Biochemist: The binder covers a helix and neighbouring loops on the response regulatory domain of Streptomyces coelicolor CutR.

The target is RVLVVEDEQLLADAVATGLRREAMAVDVVYDGAAALERIGVNDYDVVVLDRDLPLVHGDDVCRKIVELGMPTRVLMLTASGDVSDRVEGLEIGADDYLPKPFAFSELIARVRALG

The starting 67-residue minibinder is MSKEERKELLIEMFLIMWDLKAWLEEEIKKDADSDDDEDTKEEKKEMKRLVERINKFMDEIQEAFRQ

Here is the predicted structure of the unmutated complex.
């Protein structure tokens, strides 16, 4: 079961559509507060999490998952492909990072590897 | 066309453009670390122009999606 967290609705819906075509059960939320609420009531295998969310930042959502000791795996989406940003993200507790723009086949492969 | 069919088409168009942009940006980046000859420099200019057209088209898709 996958949760997609992305504030740009077209991108969020496109990602969810692509993952559902690969036979994944996908929920979509458009902000970090909604993400934290869904994580609190559902068990997700993987969260696809935009780092740059309004209100509740993606880094904060990721930190909360780690603090609660949840088994949920986190794939963080970033605007930057810089190696140092990926290292910082893994230190926050994300399981993997994927810079935008990403090939959709790569997103699918990384989600499957984490699930 | 129904509202649902229109949204599905816009999503599909966006996915195609997104993948194409990702591929083009990777090709542009590959050549940044080598000595580029004149033919390679001209290909990079064409790829960058295409990325700009893709960005504009993706903006138009997003505008249509909001309607």
């Amino acid at each position: 079961r996958v949760l997609v967290v992305e504030d740009e609705q077209l991108l969020a819906d496109a990602v969810a559509t692509g993952l559902r075509r690969e036979a994944m059960a996908v929920d979509v939320v458009y902000d970090g507060a909604a993400a934290l609420e869904r994580i609190g009531v559902n068990d997700y295998d993987v969260v696809v999490l935009d780092r740059d969310l309004p209100l509740v930042h993606g880094d904060d959502v990721c930190r909360k998952i780690v603090e609660l000791g949840m088994p949920t795996r986190v794939l963080m989406l970033t605007a930057s492909g810089d190696v140092s940003d990926r290292v910082e993200g893994l230190e926050i507790g994300a399981d993997d990072y994927l810079p935008k723009p990403f090939a959709f086949s790569e997103l699918i492969a990384r989600v499957r590897a984490l699930g | 066309m129904s509202k649902e069919e229109r949204k599905e088409l816009l999503i599909e168009m966006f996915l195609i453009m997104w993948d194409l942009k990702a591929w083009l940006e990777e090709e542009i980046k590959k050549d940044a670390d080598s000595d580029d000859d004149e033919d390679t420099k001209e290909e990079k200019k064409e790829m960058k122009r295409l990325v700009e057209r893709i960005n504009k088209f993706m903006d138009e898709i997003q505008e249509a999606f909001r309607q």

What is that surface like?

Structural biologist: It is largely nonpolar: Leu10, Leu11 and Ala14 on the helix, and nearby Pro101, Phe102 and Phe104, bordered by charged Glu8, Asp13 and Arg21. Every structure and outcome here is computed, not measured.

Biochemist: The starting design is our reference. What about I61M and F65I in the binder's second helix? Ile61 grazes the target's Leu10; Phe65 rests on Gln9 and Leu10.

Structural biologist: Predicted binding is essentially unchanged. Both new side chains meet Leu10, so an aromatic ring seems dispensable there.

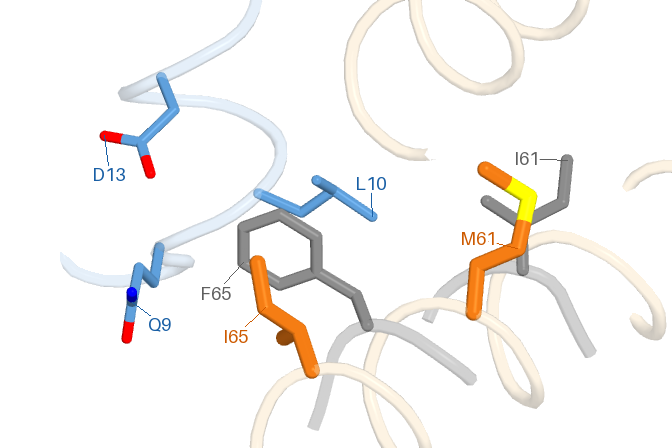
I61M and F65I near Gln9, Leu10 and Asp13, with old side chains gray, new ones orange and target residues blue. Throughout, dashed lines are the polar contacts of just the one model drawn; the discussion ignores those that don't recur across predictions.

Biochemist: And E12Q, F65T and R66H? Glu12 forms a salt bridge with the target's Arg21, Phe65 covers Leu10, and Arg66 has no stable partner.

Structural biologist: This variant comes out behind in the prediction, with no reliable placement. Neutralizing Glu12 may contribute, but three mutations share the result.

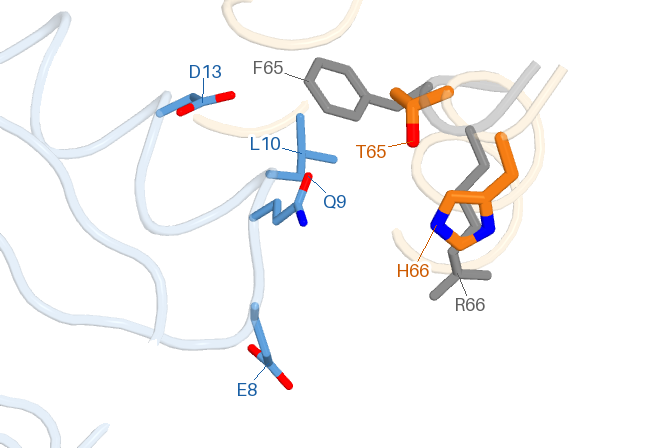
F65T and R66H near Glu8, Gln9, Leu10 and Asp13.

Biochemist: A22E and I61V? Ala22 sits against the target's Pro101 and Phe102, while Ile61 skims Leu10.

Structural biologist: The prediction is level. Glu22 touches Ala103 and hydrogen-bonds to Ser105, but the binder's Trp18 leaves Lys100 and Pro101, and its Asp19 loses a hydrogen bond. Gains and losses may cancel.

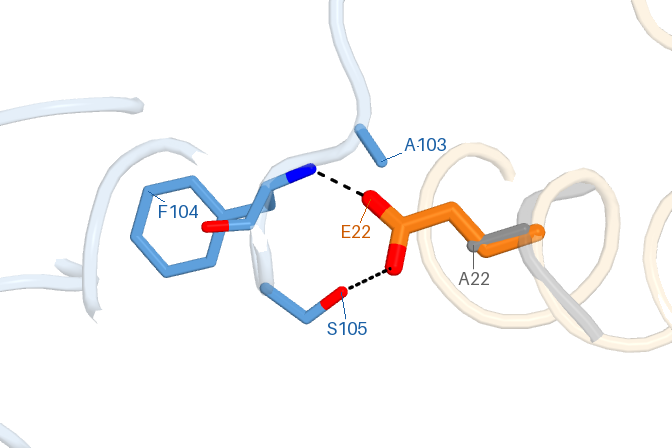
A22E near Ala103, Phe104 and Ser105, with the old binder laid onto the new pose.

Biochemist: F14Y and L15F, in the first helix? Phe14 lies on the target's Leu10 and Leu11, and Leu15 on Ala14 and Phe104.

Structural biologist: Again the prediction hardly moves. Tyr14 adds a hydrogen bond to Glu8, and Phe15 also reaches Gly18. Both apparently fit without net benefit.

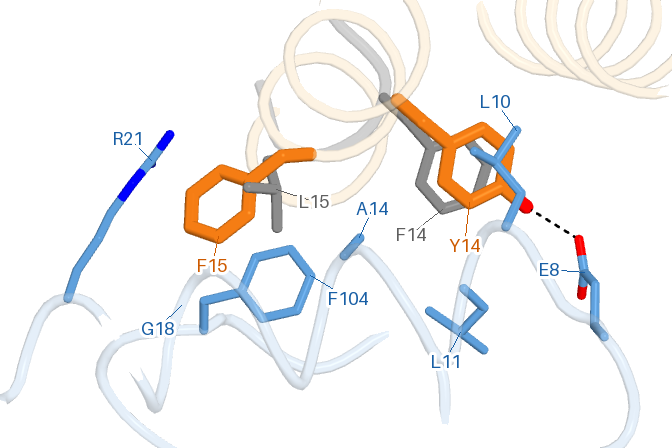
F14Y and L15F near Glu8, Leu10, Leu11, Ala14 and Phe104.

Biochemist: W18Y, D19S and E25D? Trp18 contacts the target's Leu11, Lys100, Pro101 and Phe102, hydrogen-bonding to Phe102's backbone. Asp19 bonds to Phe104's backbone, and Glu25 touches Pro101.

Structural biologist: Predicted binding holds steady. Tyr18 gives up Lys100 and the hydrogen bond but gains Phe104, Ser19 retains its bond, and Asp25 only brushes Pro101. A smaller ring seems sufficient.

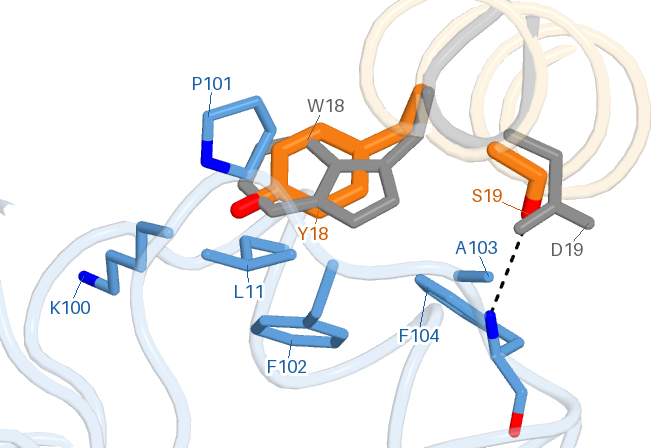
W18Y and D19S near Leu11, Pro101, Phe102 and Phe104.

Biochemist: E25D with F65D, changing the contacts with the target's Pro101 and with Gln9 and Leu10?

Structural biologist: It ties in the prediction. Asp25 stays on Pro101, while Asp65 scarcely reaches Leu10. A new salt bridge from the binder's Lys7 to Asp13 may compensate.

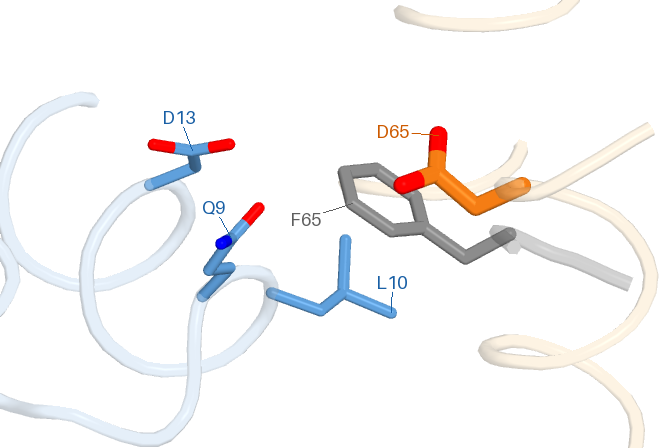
F65D near Gln9, Leu10 and Asp13.

Biochemist: E12K and W18I? Glu12 pairs with the target's Arg21; Trp18 spans Leu11 and the Pro101 loop.

Structural biologist: They are predicted to diminish binding, and the pose is uncertain. Lysine could repel Arg21, and isoleucine may underfill the ring's space.

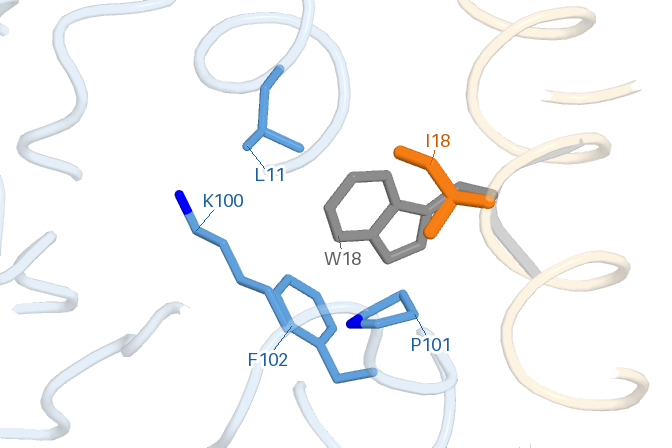
W18I near Leu11, Lys100, Pro101 and Phe102, with the variant laid onto the earlier design's pose.

Biochemist: I11L and F14L? Ile11 lies against the target's Ala14 and Thr17, and Phe14 against Leu10 and Leu11.

Structural biologist: The variant is predicted to bind worse, without a dependable pose. Both positions stay nonpolar, so shape probably matters.

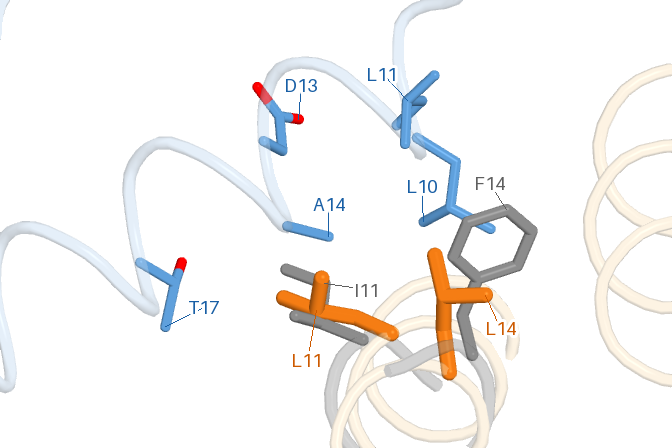
I11L and F14L near Leu10, Leu11, Ala14 and Thr17.

Biochemist: Suppose I11L, at that same Ala14 and Thr17 contact, accompanies F65M, over the target's Gln9 and Leu10.

Structural biologist: It also falls behind in the prediction, its placement unresolved. Position 65 has accepted isoleucine and aspartate, so suspicion falls on I11L, perhaps because leucine branches farther from the backbone.

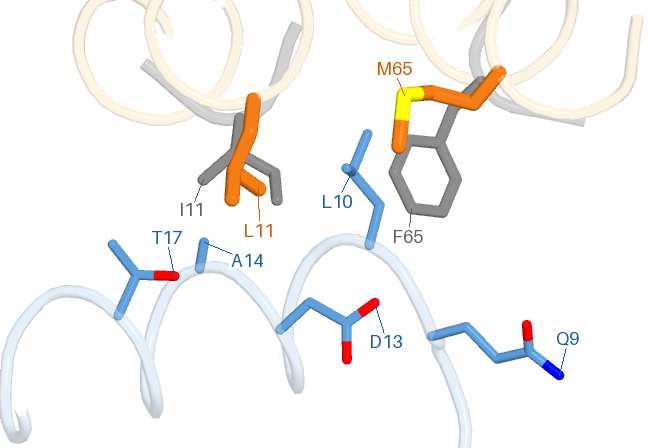
I11L and F65M near Gln9, Leu10, Ala14 and Thr17.

Biochemist: A22L and Q62Y? Ala22 nestles against the target's Pro101 and Phe102; Gln62 touches Leu10.

Structural biologist: Predicted binding drops, and no convincing pose emerges. Crowding is possible, although position 22 did accommodate glutamate with shifted contacts.

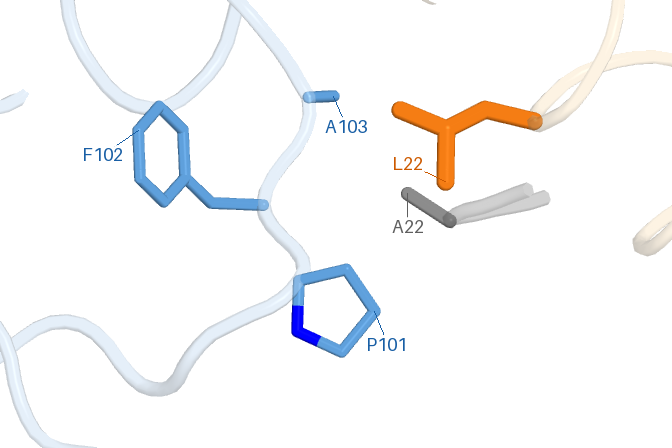
A22L near Pro101, Phe102 and Ala103.

Biochemist: F14Y, D19Y and Q62K? Phe14 and Gln62 share the target's Leu10, and Asp19 bonds to Phe104's backbone.

Structural biologist: This is predicted to bind worse, with no trustworthy pose. Tyr14 was tolerated earlier, which points toward the bulky Tyr19 or the charged Lys62.

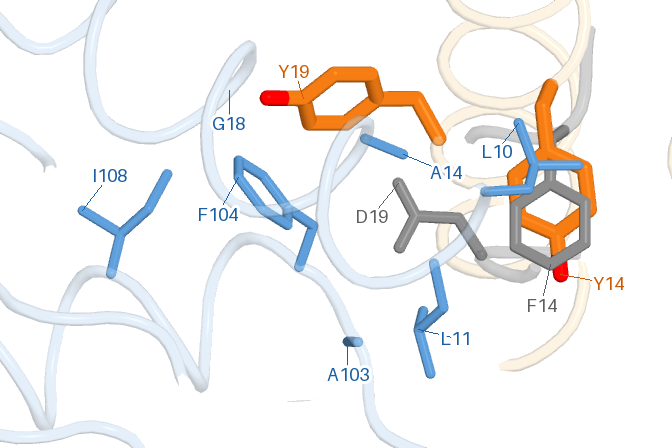
F14Y and D19Y near Leu10, Leu11, Ala103 and Phe104.

Biochemist: W18Y with F65Y? Trp18 covers the target's Leu11 and Pro101 loop; Phe65 covers Gln9 and Leu10.

Structural biologist: The pair is predicted to boost binding and becomes the reference. Tyr18 contacts Leu11, Pro101, Phe102 and Phe104, while Tyr65 rests on Leu10 and hydrogen-bonds to Asp13. That bond plausibly helps, since W18Y appeared earlier without a gain, though neither mutation is isolated.

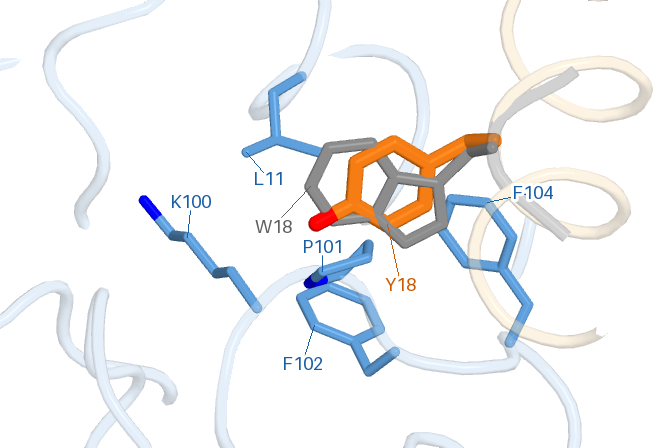
W18Y near Leu11, Pro101, Phe102 and Phe104.

Biochemist: From there, D19P and Y65G? Asp19 touches and bonds to the target's Phe104; Tyr65 holds Leu10 and Asp13.

Structural biologist: The variant comes out behind in the prediction. Pro19 touches Phe104 without the hydrogen bond, and Gly65 has no lasting contact. Both residues also tend to destabilize helices.

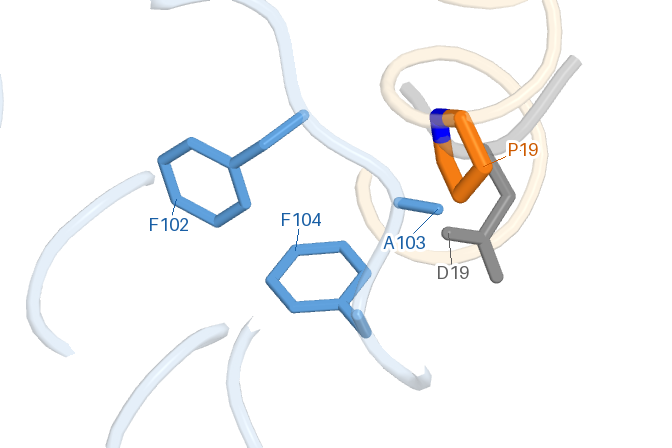
D19P near Phe102, Ala103 and Phe104.

Biochemist: L15I and D19N? Leu15 meets the target's Ala14 and Phe104, and Asp19 bonds to Phe104's backbone.

Structural biologist: This variant is predicted to bind better, so both mutations join the reference. Ile15 and Asn19 keep the same partners, leaving the gain unexplained by contacts. A neutral amide may suit this nonpolar patch better.

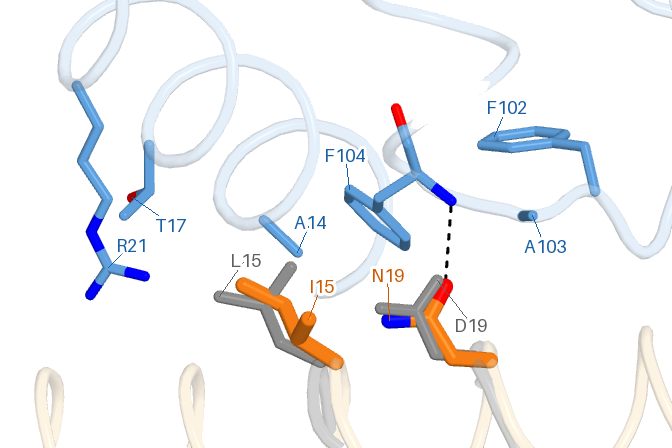
L15I and D19N near Ala14, Phe102 and Phe104.

Biochemist: I15L and Y18I? Ile15 touches the target's Ala14 and Phe104; Tyr18 sits among Leu11, Pro101, Phe102 and Phe104.

Structural biologist: Predicted binding falls sharply. Leu15 keeps its partners, but Ile18 only grazes Leu11 and Phe102. Leucine served at 15 in earlier references, so the missing ring is the likelier cause.

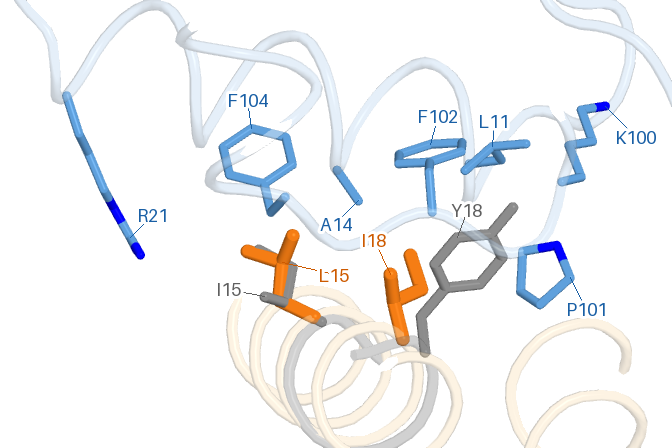
I15L and Y18I near Leu11, Ala14, Pro101, Phe102 and Phe104.

Biochemist: What about I15L and Y18R at those same sites, plus K21E, where the binder's Lys21 touches the target's Pro101?

Structural biologist: That comes out far behind in the prediction. Arg18 retains only Pro101, which Glu21 barely reaches and the binder's Ala22 and Glu25 lose. A flexible, charged side chain probably replaces the ring poorly.

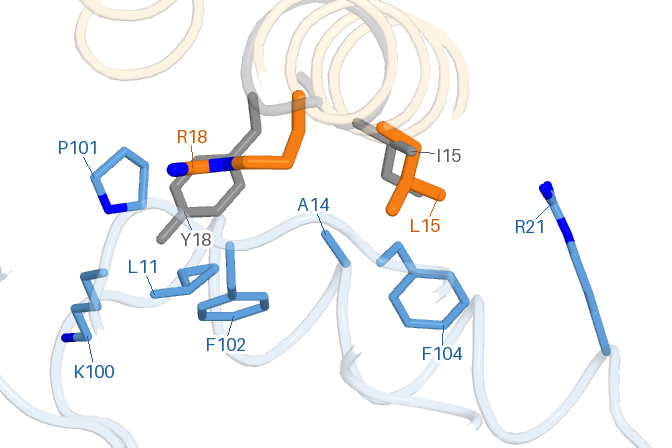
I15L and Y18R near Leu11, Ala14, Pro101, Phe102 and Phe104.

Biochemist: E12D and L50E? Glu12 pairs with the target's Arg21; Leu50 has no regular target contact.

Structural biologist: The prediction is about even, so the reference stays. Asp12 preserves the salt bridge and Glu50 remains off the interface, suggesting charge matters more than length at 12.

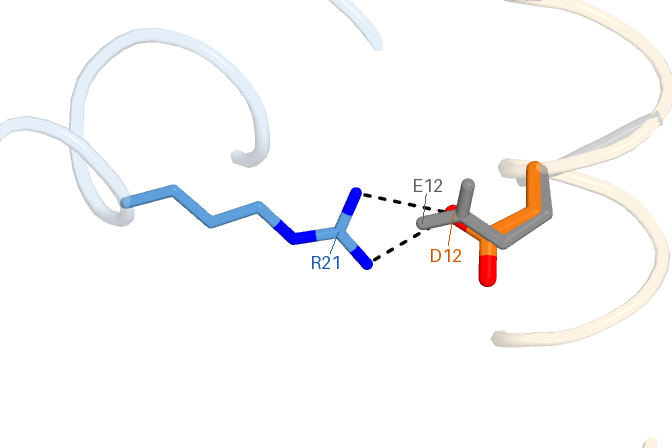
E12D near Arg21.

Biochemist: E12Q and I15A, changing that Arg21 partner and the contact with the target's Ala14 and Phe104?

Structural biologist: They are predicted to diminish binding. Gln12 hardly touches Arg21, and both Ala15 and the binder's Phe14 lose the target's Ala14. Lost charge and reduced packing could each contribute.

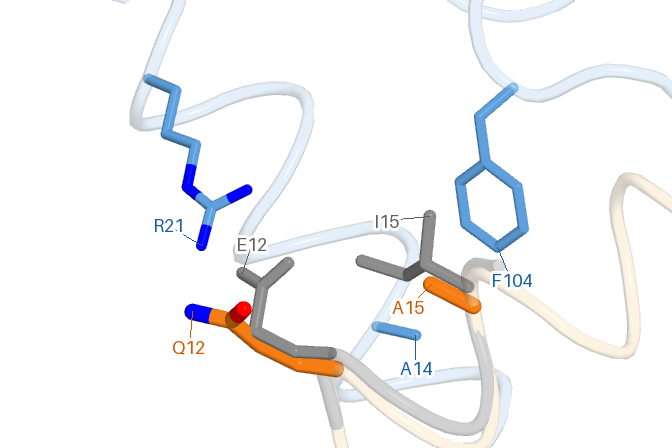
E12Q and I15A near Ala14, Arg21 and Phe104.

Biochemist: E42A, I61L and Q62I? Glu42 makes no consistent contact, while Ile61 and Gln62 both touch the target's Leu10.

Structural biologist: This variant comes out ahead in the prediction and becomes the reference. Ala42 stays off the interface and Leu61 only skims Leu10, but Ile62 packs against Glu8 and Leu10, and the binder's Arg66 gains a salt bridge with Glu8. Nonpolar packing at 62 may help, though the mutations share the credit.

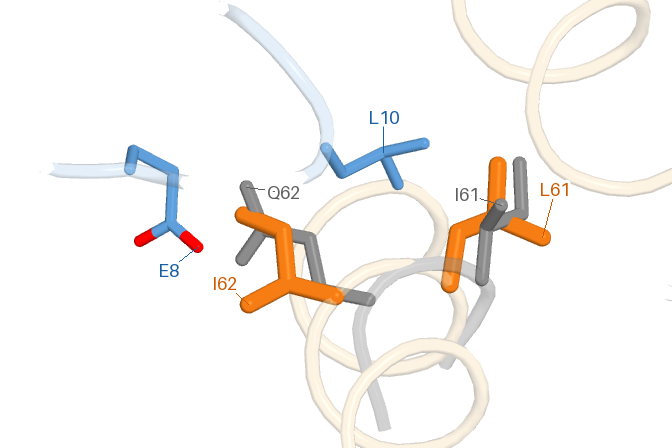
I61L and Q62I near Glu8 and Leu10.

Biochemist: Which design is best overall?

Structural biologist: That one, combining L15I, W18Y, D19N, E42A, I61L, Q62I and F65Y. It is predicted to bind far better than the start, with a confidently modelled interface.

Its sequence is MSKEERKELLIEMFIIMYNLKAWLEEEIKKDADSDDDEDTKAEKKEMKRLVERINKFMDELIEAYRQ

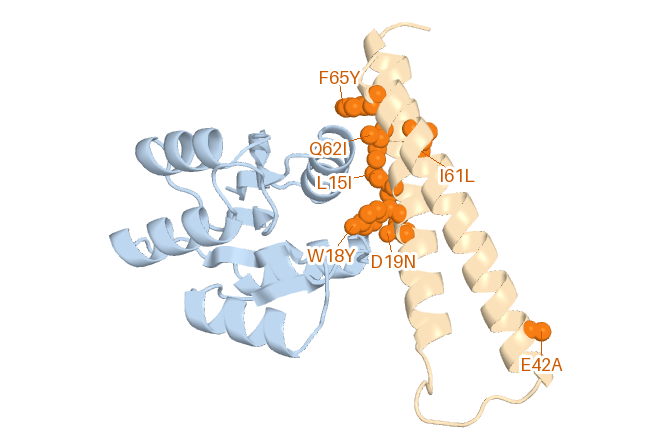
The final complex, with the target pale blue, the binder pale orange and side chains differing from the start as orange spheres.

Biochemist: So what does this target want from a binder?

Structural biologist: The predictions favor an aromatic ring at binder position 18, between the target's Leu11 and Phe102, supported by Ile11, an aromatic at 14 and a sizeable nonpolar residue at 15 along the target's helix. They favor an acid at 12 facing Arg21, and a compact hydrogen-bonding residue such as asparagine at 19 for Phe104's backbone. The binder's Lys21, Ala22 and Glu25 cover Pro101. On its second helix, Ile62 and Tyr65 cover Leu10, with Tyr65 bonding to Asp13 and Arg66 pairing with Glu8.

Because the mutations come in groups, the warnings are inferences: the predictions disfavor losing the ring at 18 or the negative charge at 12, leucine at 11, alanine at 15, and proline or glycine at helical contact positions.